The site on this DUF5655 domain-containing protein from Eubacteriales poses a mixed chemical problem. Its strands carry methionine, valine and aromatic side chains among polar ones, and its loops are rich in arginine and lysine. A binder has to cover the nonpolar patches while leaving polar groups either paired or in water. All structures and binding effects here come from computational prediction, so they are plausible estimates rather than measurements.

Target sequence: MDVLRFFDRRPRELELYQAFAAKVLAARPDTHIRVLKSQITLENRHGFAFVSLPRRKVGEPSVVVSIGLPYRISSPRIWMAVEPYPNRWTHHLLLSDETQLDAELMGWITEAAAFAAAK

Starting minibinder, 94 residues: MSSKDKVLVAYEKLFEDDFDNYILLVSLLNSDGDSPEGAKLIVKALEKYSKKHKDKSKVIKALKAAEEYFEEYGDKLADTVKEAKKLIKKLEKQ

Predicted complex (target, then binder):
């Protein structure tokens, strides 16, 4: 499975993913990308960030970014947070514009990568 | 109650909410589904959930999604893929 097939007929979502992935790889060049049927996983020892397509209509072309952390992010940017087991939180946020790839988001990615590496 | 049993109860609770059972399953898979131990517990939790509900269609859909996820990890999760397929066939007969 490759990225172009994952985003078939979704050129805006592909642009958003490519911008996100480029920033992650620039900061963490050791990142491995795994393209699954329903999501793209960014991983070191384990997945630390995940990119998928919204399952419901969201008004404008967007991707879902999901982030694994040992704590719950307290931010209105997070539309869903799930704790499957104590101190293991998966957060979901929408990415609809490249300006949302800011220092706050990249800080969360840095923490998520450290958390996954230490698992 | 053992720590393994506590994890299973937590996973079962994830499947009770109706926001989008898929988002809850994906969250669990992203957290624990890339290891043999976590993947096996996820399948076991789906089996336990299936026993609480007469209509198996929702859990079968979840198991098929989980199976596809596990297949992307090749040999690492191959045993869990076999377990998931067996459970799917069992539930489809009910």
């Amino acid at each position: 499975m490759d990225v172009l097939r994952f985003f078939d007929r979704r050129p805006r979502e592909l642009e958003l993913y490519q911008a996100f992935a480029a920033k992650v790889l620039a900061a963490r060049p050791d990142t491995h990308i795994r393209v699954l049927k329903s999501q793209i996983t960014l991983e070191n020892r384990h997945g630390f960030a995940f990119v998928s397509l919204p399952r419901r209509k969201v008004g404008e072309p967007s991707v879902v970014v999901s982030i694994g952390l040992p704590y719950r992010i307290s931010s209105p940017r997070i539309w869903m947070a799930v704790e499957p087991y104590p101190n293991r939180w998966t957060h979901h946020l929408l990415l609809s514009d490249e300006t949302q790839l800011d220092a706050e988001l990249m800080g969360w990615i840095t923490e998520a990568a450290a958390f996954a590496a230490a698992k | 109650m053992s720590s393994k049993d506590k994890v299973l109860v937590a996973y079962e609770k994830l499947f009770e909410d109706d926001f989008d059972n898929y988002i809850l399953l994906v969250s669990l898979l992203n957290s624990d589904g890339d290891s043999p131990e976590g993947a096996k517990l996820i399948v076991k939790a789906l089996e336990k959930y299936s026993k609480k509900h007469k209509d198996k269609s929702k859990v079968i859909k979840a198991l098929k999604a989980a199976e596809e996820y596990f297949e992307e990890y090749g040999d690492k999760l191959a045993d869990t893929v076999k377990e998931a397929k067996k459970l799917i066939k069992k539930l489809e007969k009910q």

Each trial makes one swap in the reference, meaning the best binder design so far.

## Trial 1: D20Q

Calculations indicate that D20Q favors complex formation. In helix 1, the aspartate has no lasting target contact, and the glutamine only grazes target M80. The benefit may be indirect: binder D17 gains a salt bridge to target R56, and binder F19 settles against target R55 and R56, although some contacts elsewhere are lost. D20Q enters the reference.

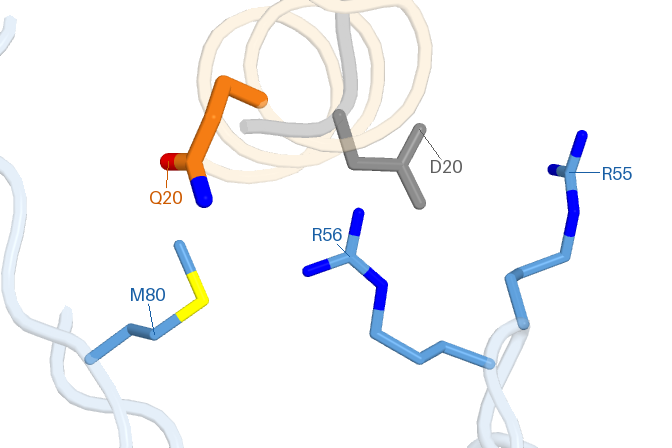
D20Q beside target R55, R56 and M80, with the old side chain gray, the new one orange and target residues blue. Here and below, any dashes link polar atoms that lie close in one sampled model; some don't hold up in repeat predictions, and the text doesn't count them.

## Trial 2: Q20L

Q20L has lower predicted affinity than the reference. Leucine rests more fully against target M80, but binder D34 ends up near target E43. Repulsion between those acids may outweigh the added packing, and Q20 stays.

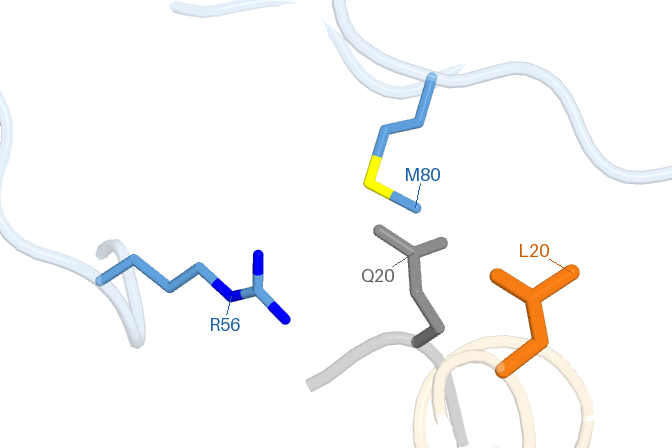
Q20L beside target R56 and M80.

## Trial 3: D34E

The D34E variant is expected to bind far worse. Both acids in this binder loop touch and hydrogen-bond to target H46, but only aspartate also bonds to the backbone of target G47. Since charge is unchanged, the extra methylene probably misplaces the carboxylate.

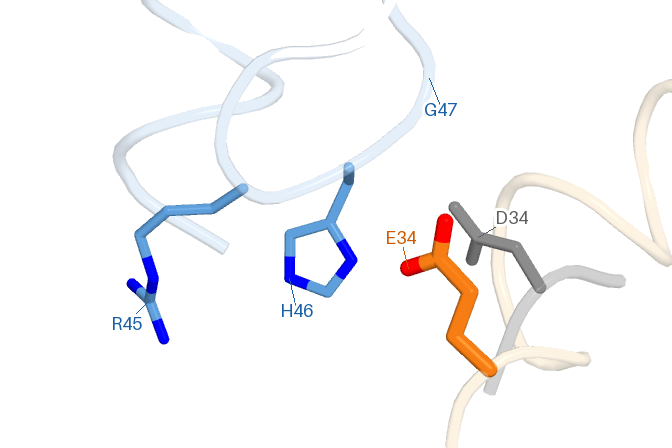
D34E beside target R45, H46 and G47.

## Trial 4: D17A

For D17A, the modelled interface is far weaker. Alanine removes this loop residue's salt bridge to target R56 and makes no lasting contact of its own. No other contact changes, suggesting that the charge pair matters in this reference.

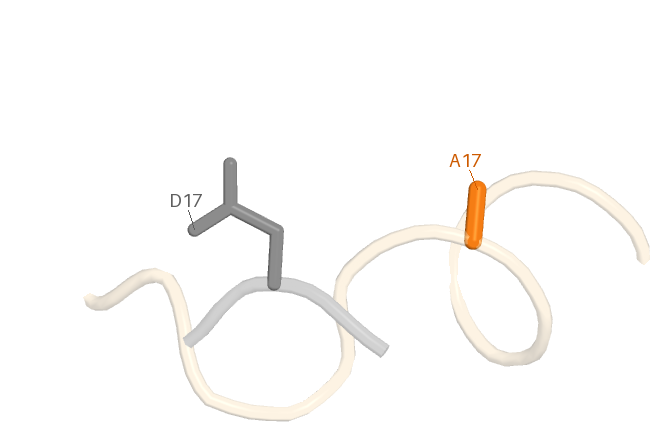
D17A, with the old binder overlaid on the new pose and no target residue near enough to draw.

## Trial 5: E72D

Applied to the reference, E72D is predicted to disfavor binding. The shorter acid in helix 3 still touches target L36 and hydrogen-bonds to the backbone of target K37, but no longer packs against that lysine. Binder D17 also loses its bridge to target R56, so either loss could contribute.

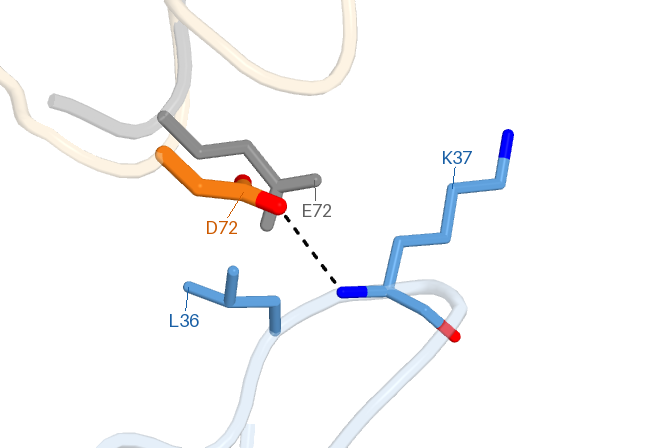
E72D beside target L36 and K37.

## Trial 6: I23F

Calculations indicate that I23F disfavors complex formation. The ring keeps this helix 1 position against target M80 and adds target H92. Its bulk seems to disturb binder neighbors: D17 loses target R56, F19 leaves target R55, and S27 loses its backbone hydrogen bond to target T90.

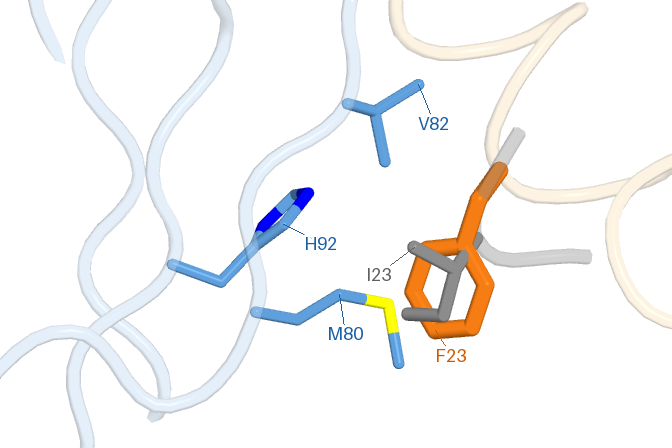
I23F beside target M80, V82 and H92.

## Trial 7: Y22M

Computed affinity is lower for Y22M than for the reference. Both helix 1 side chains lie against target R55, though a flat ring may suit arginine better than a flexible thioether does. Elsewhere, binder S31 gains a hydrogen bond to target Y85, while binder Y73 leaves target L36.

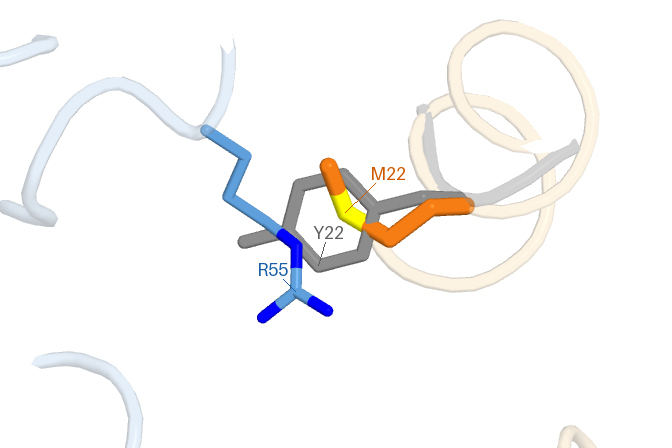
Y22M beside target R55.

## Trial 8: E72V

The E72V variant is expected to bind worse. Valine touches target R34 and L36, and its backbone hydrogen-bonds to that arginine. It gives up glutamate's packing and hydrogen bond at target K37, which the new contacts apparently cannot replace.

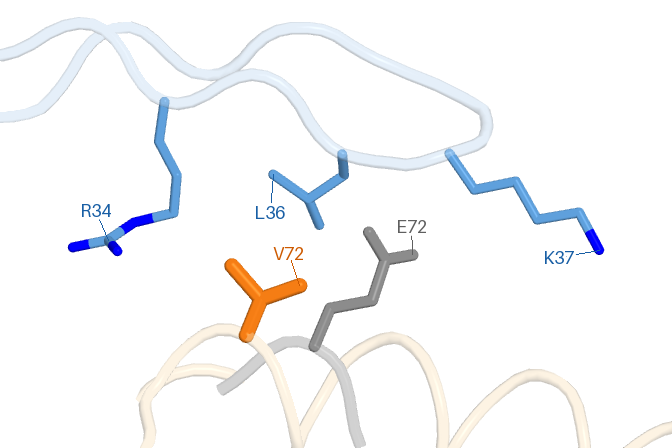
E72V beside target R34, L36 and K37.

## Trial 9: D34H

With D34H, the predicted interface is much weaker. Histidine loses aspartate's hydrogen bonds to target H46 and G47 and merely brushes target Q39. A ring seems a poor substitute for a compact carboxylate at this target loop.

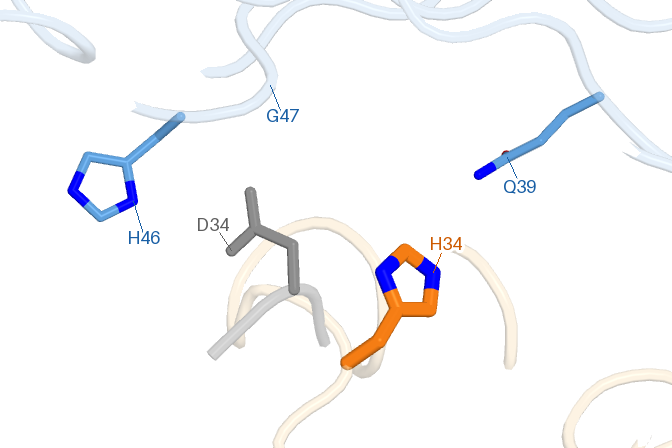
D34H beside target Q39, H46 and G47.

## Trial 10: E72K

Introduced into the reference, E72K strongly disfavors binding in the calculations. Like valine, lysine keeps target L36, gains a backbone hydrogen bond to target R34 and loses target K37. The larger penalty may reflect placing positive charge near those two basic residues.

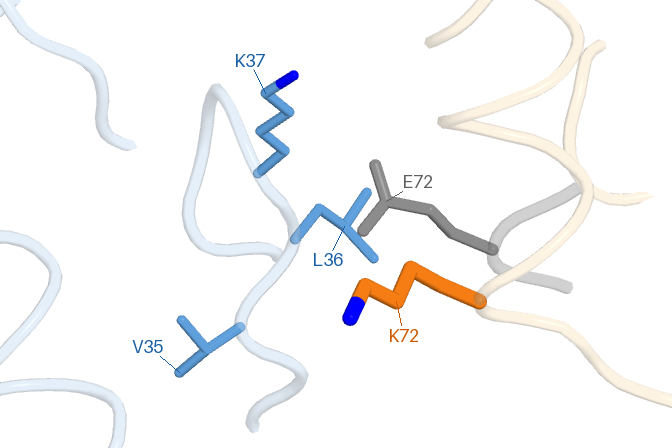
E72K beside target V35, L36 and K37.

## Trial 11: L28M

Calculations indicate that L28M favors complex formation. Leucine in helix 1 lies against target P84 and Y85, whereas methionine here touches only the proline. A flexible chain may fit it more comfortably, but the contacts do not explain the gain. L28M joins D20Q in the reference.

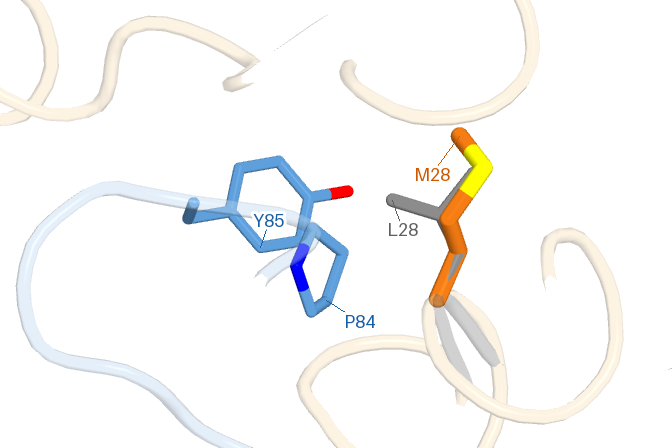
L28M beside target P84 and Y85.

## Trial 12: D79E

D79E has a predicted affinity similar to the reference's. Neither acid in helix 4 holds a target contact, and a new touch between binder L41 and target Y85 brings no evident benefit. The reference keeps D79.

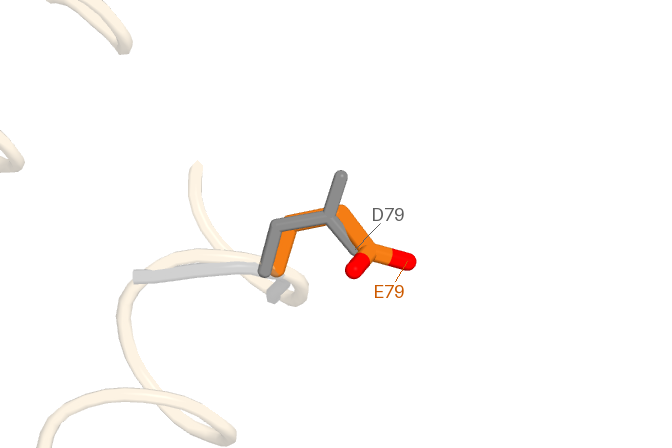
D79E, with no target residue near enough to draw.

## Trial 13: S31Q

The S31Q variant is expected to bind better. This helix 1 position keeps its backbone hydrogen bond to target K119 and trades packing against target Y85 for R88. Glutamine also hydrogen-bonds to target T90 and the backbone of target W89, suggesting that its longer amide reaches partners serine cannot. Binder L8, L24 and N30 gain packing too. S31Q is carried forward.

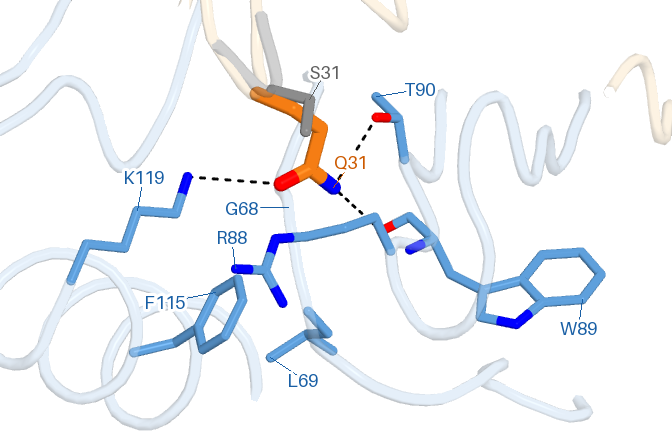
S31Q among target residues including R88, W89, T90 and K119.

## Trial 14: F19R

For F19R, the modelled interface binds far worse. Phenylalanine in helix 1 nestles against target R56, W79 and M80. Arginine instead meets target R55 and hydrogen-bonds to the backbone of target L53, with the binder in a different pose. A cation probably suits this nonpolar, arginine-bordered patch poorly.

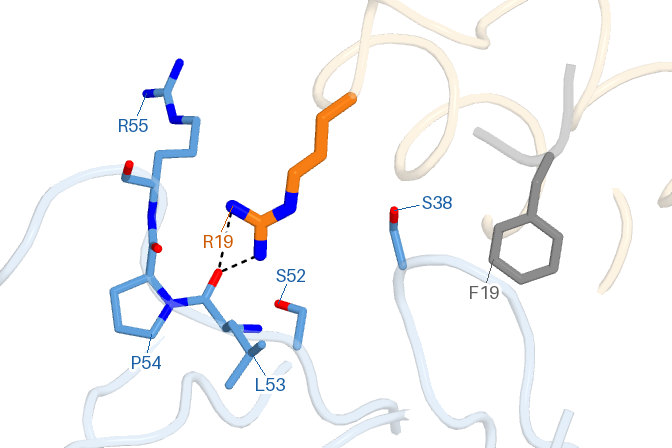
F19R near target L53, P54 and R55, with the old binder overlaid on the new pose.

## Trial 15: A45P

Applied to the reference, A45P is predicted to weaken binding greatly. Alanine only skims target Y85, and proline has no lasting contact. Proline may distort helix 2 and thereby displace the binder's first strand, where K6 loses its backbone pairing with target A81 and V7 moves from target W89 to Y85.

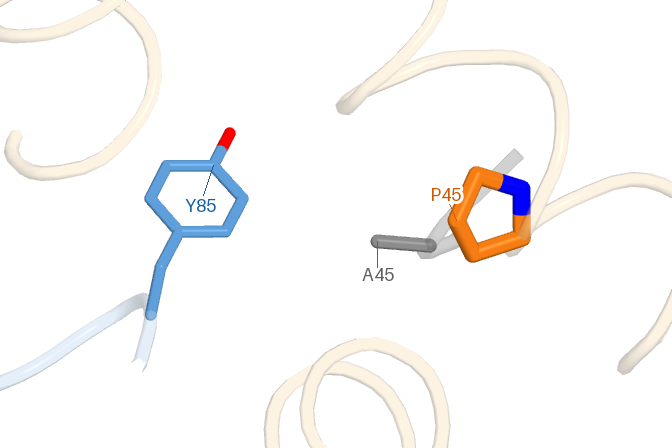
A45P beside target Y85.

## Trial 16: D34F

Calculations indicate that D34F strongly disfavors complex formation. Phenylalanine cannot supply aspartate's hydrogen bonds to target H46 and G47, and scarcely reaches target Q39. The pose shifts and binder K6 loses its pairing with target A81, suggesting that the aspartate helps position the whole binder.

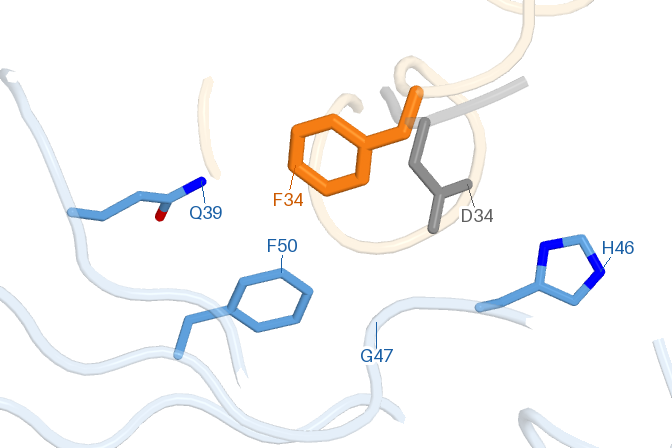
D34F beside target Q39, H46, G47 and F50.

## What the target favors

The best design combines D20Q, L28M and S31Q. It is predicted to bind far better than the start, and its interface is modelled with confidence.

Final sequence: MSSKDKVLVAYEKLFEDDFQNYILLVSMLNQDGDSPEGAKLIVKALEKYSKKHKDKSKVIKALKAAEEYFEEYGDKLADTVKEAKKLIKKLEKQ

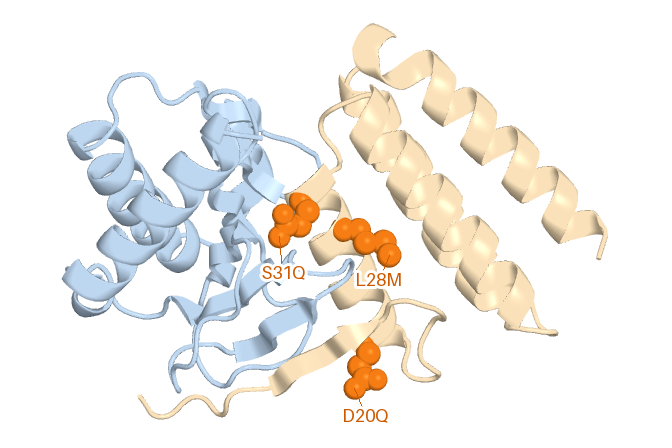
The final complex, with the target pale blue, the binder pale orange and the D20Q, L28M and S31Q side chains as orange spheres.

The predictions favor a binder whose helix 1 combines nonpolar packing with amide hydrogen bonds. They prefer phenylalanine at binder position 19 against target W79 and M80, tyrosine at 22 against target R55, isoleucine at 23 against target M80, and methionine at 28 against target P84. Glutamine does best among the residues tried at 20 and at 31, where it bonds to target W89 and T90. The binder's first strand also pairs with the backbone of target A81 and E83, though no swap tests it directly.

Acids are favored at specific lengths: aspartate at binder position 34 for target H46 and G47, and glutamate at 72 for target K37. Binder D17 also looks worth keeping, although its salt bridge is absent from the final modelled interface. The predictions argue against positive charge at binder positions 19 and 72, a longer acid or a ring at 34, aromatic bulk at 23, and proline at 45.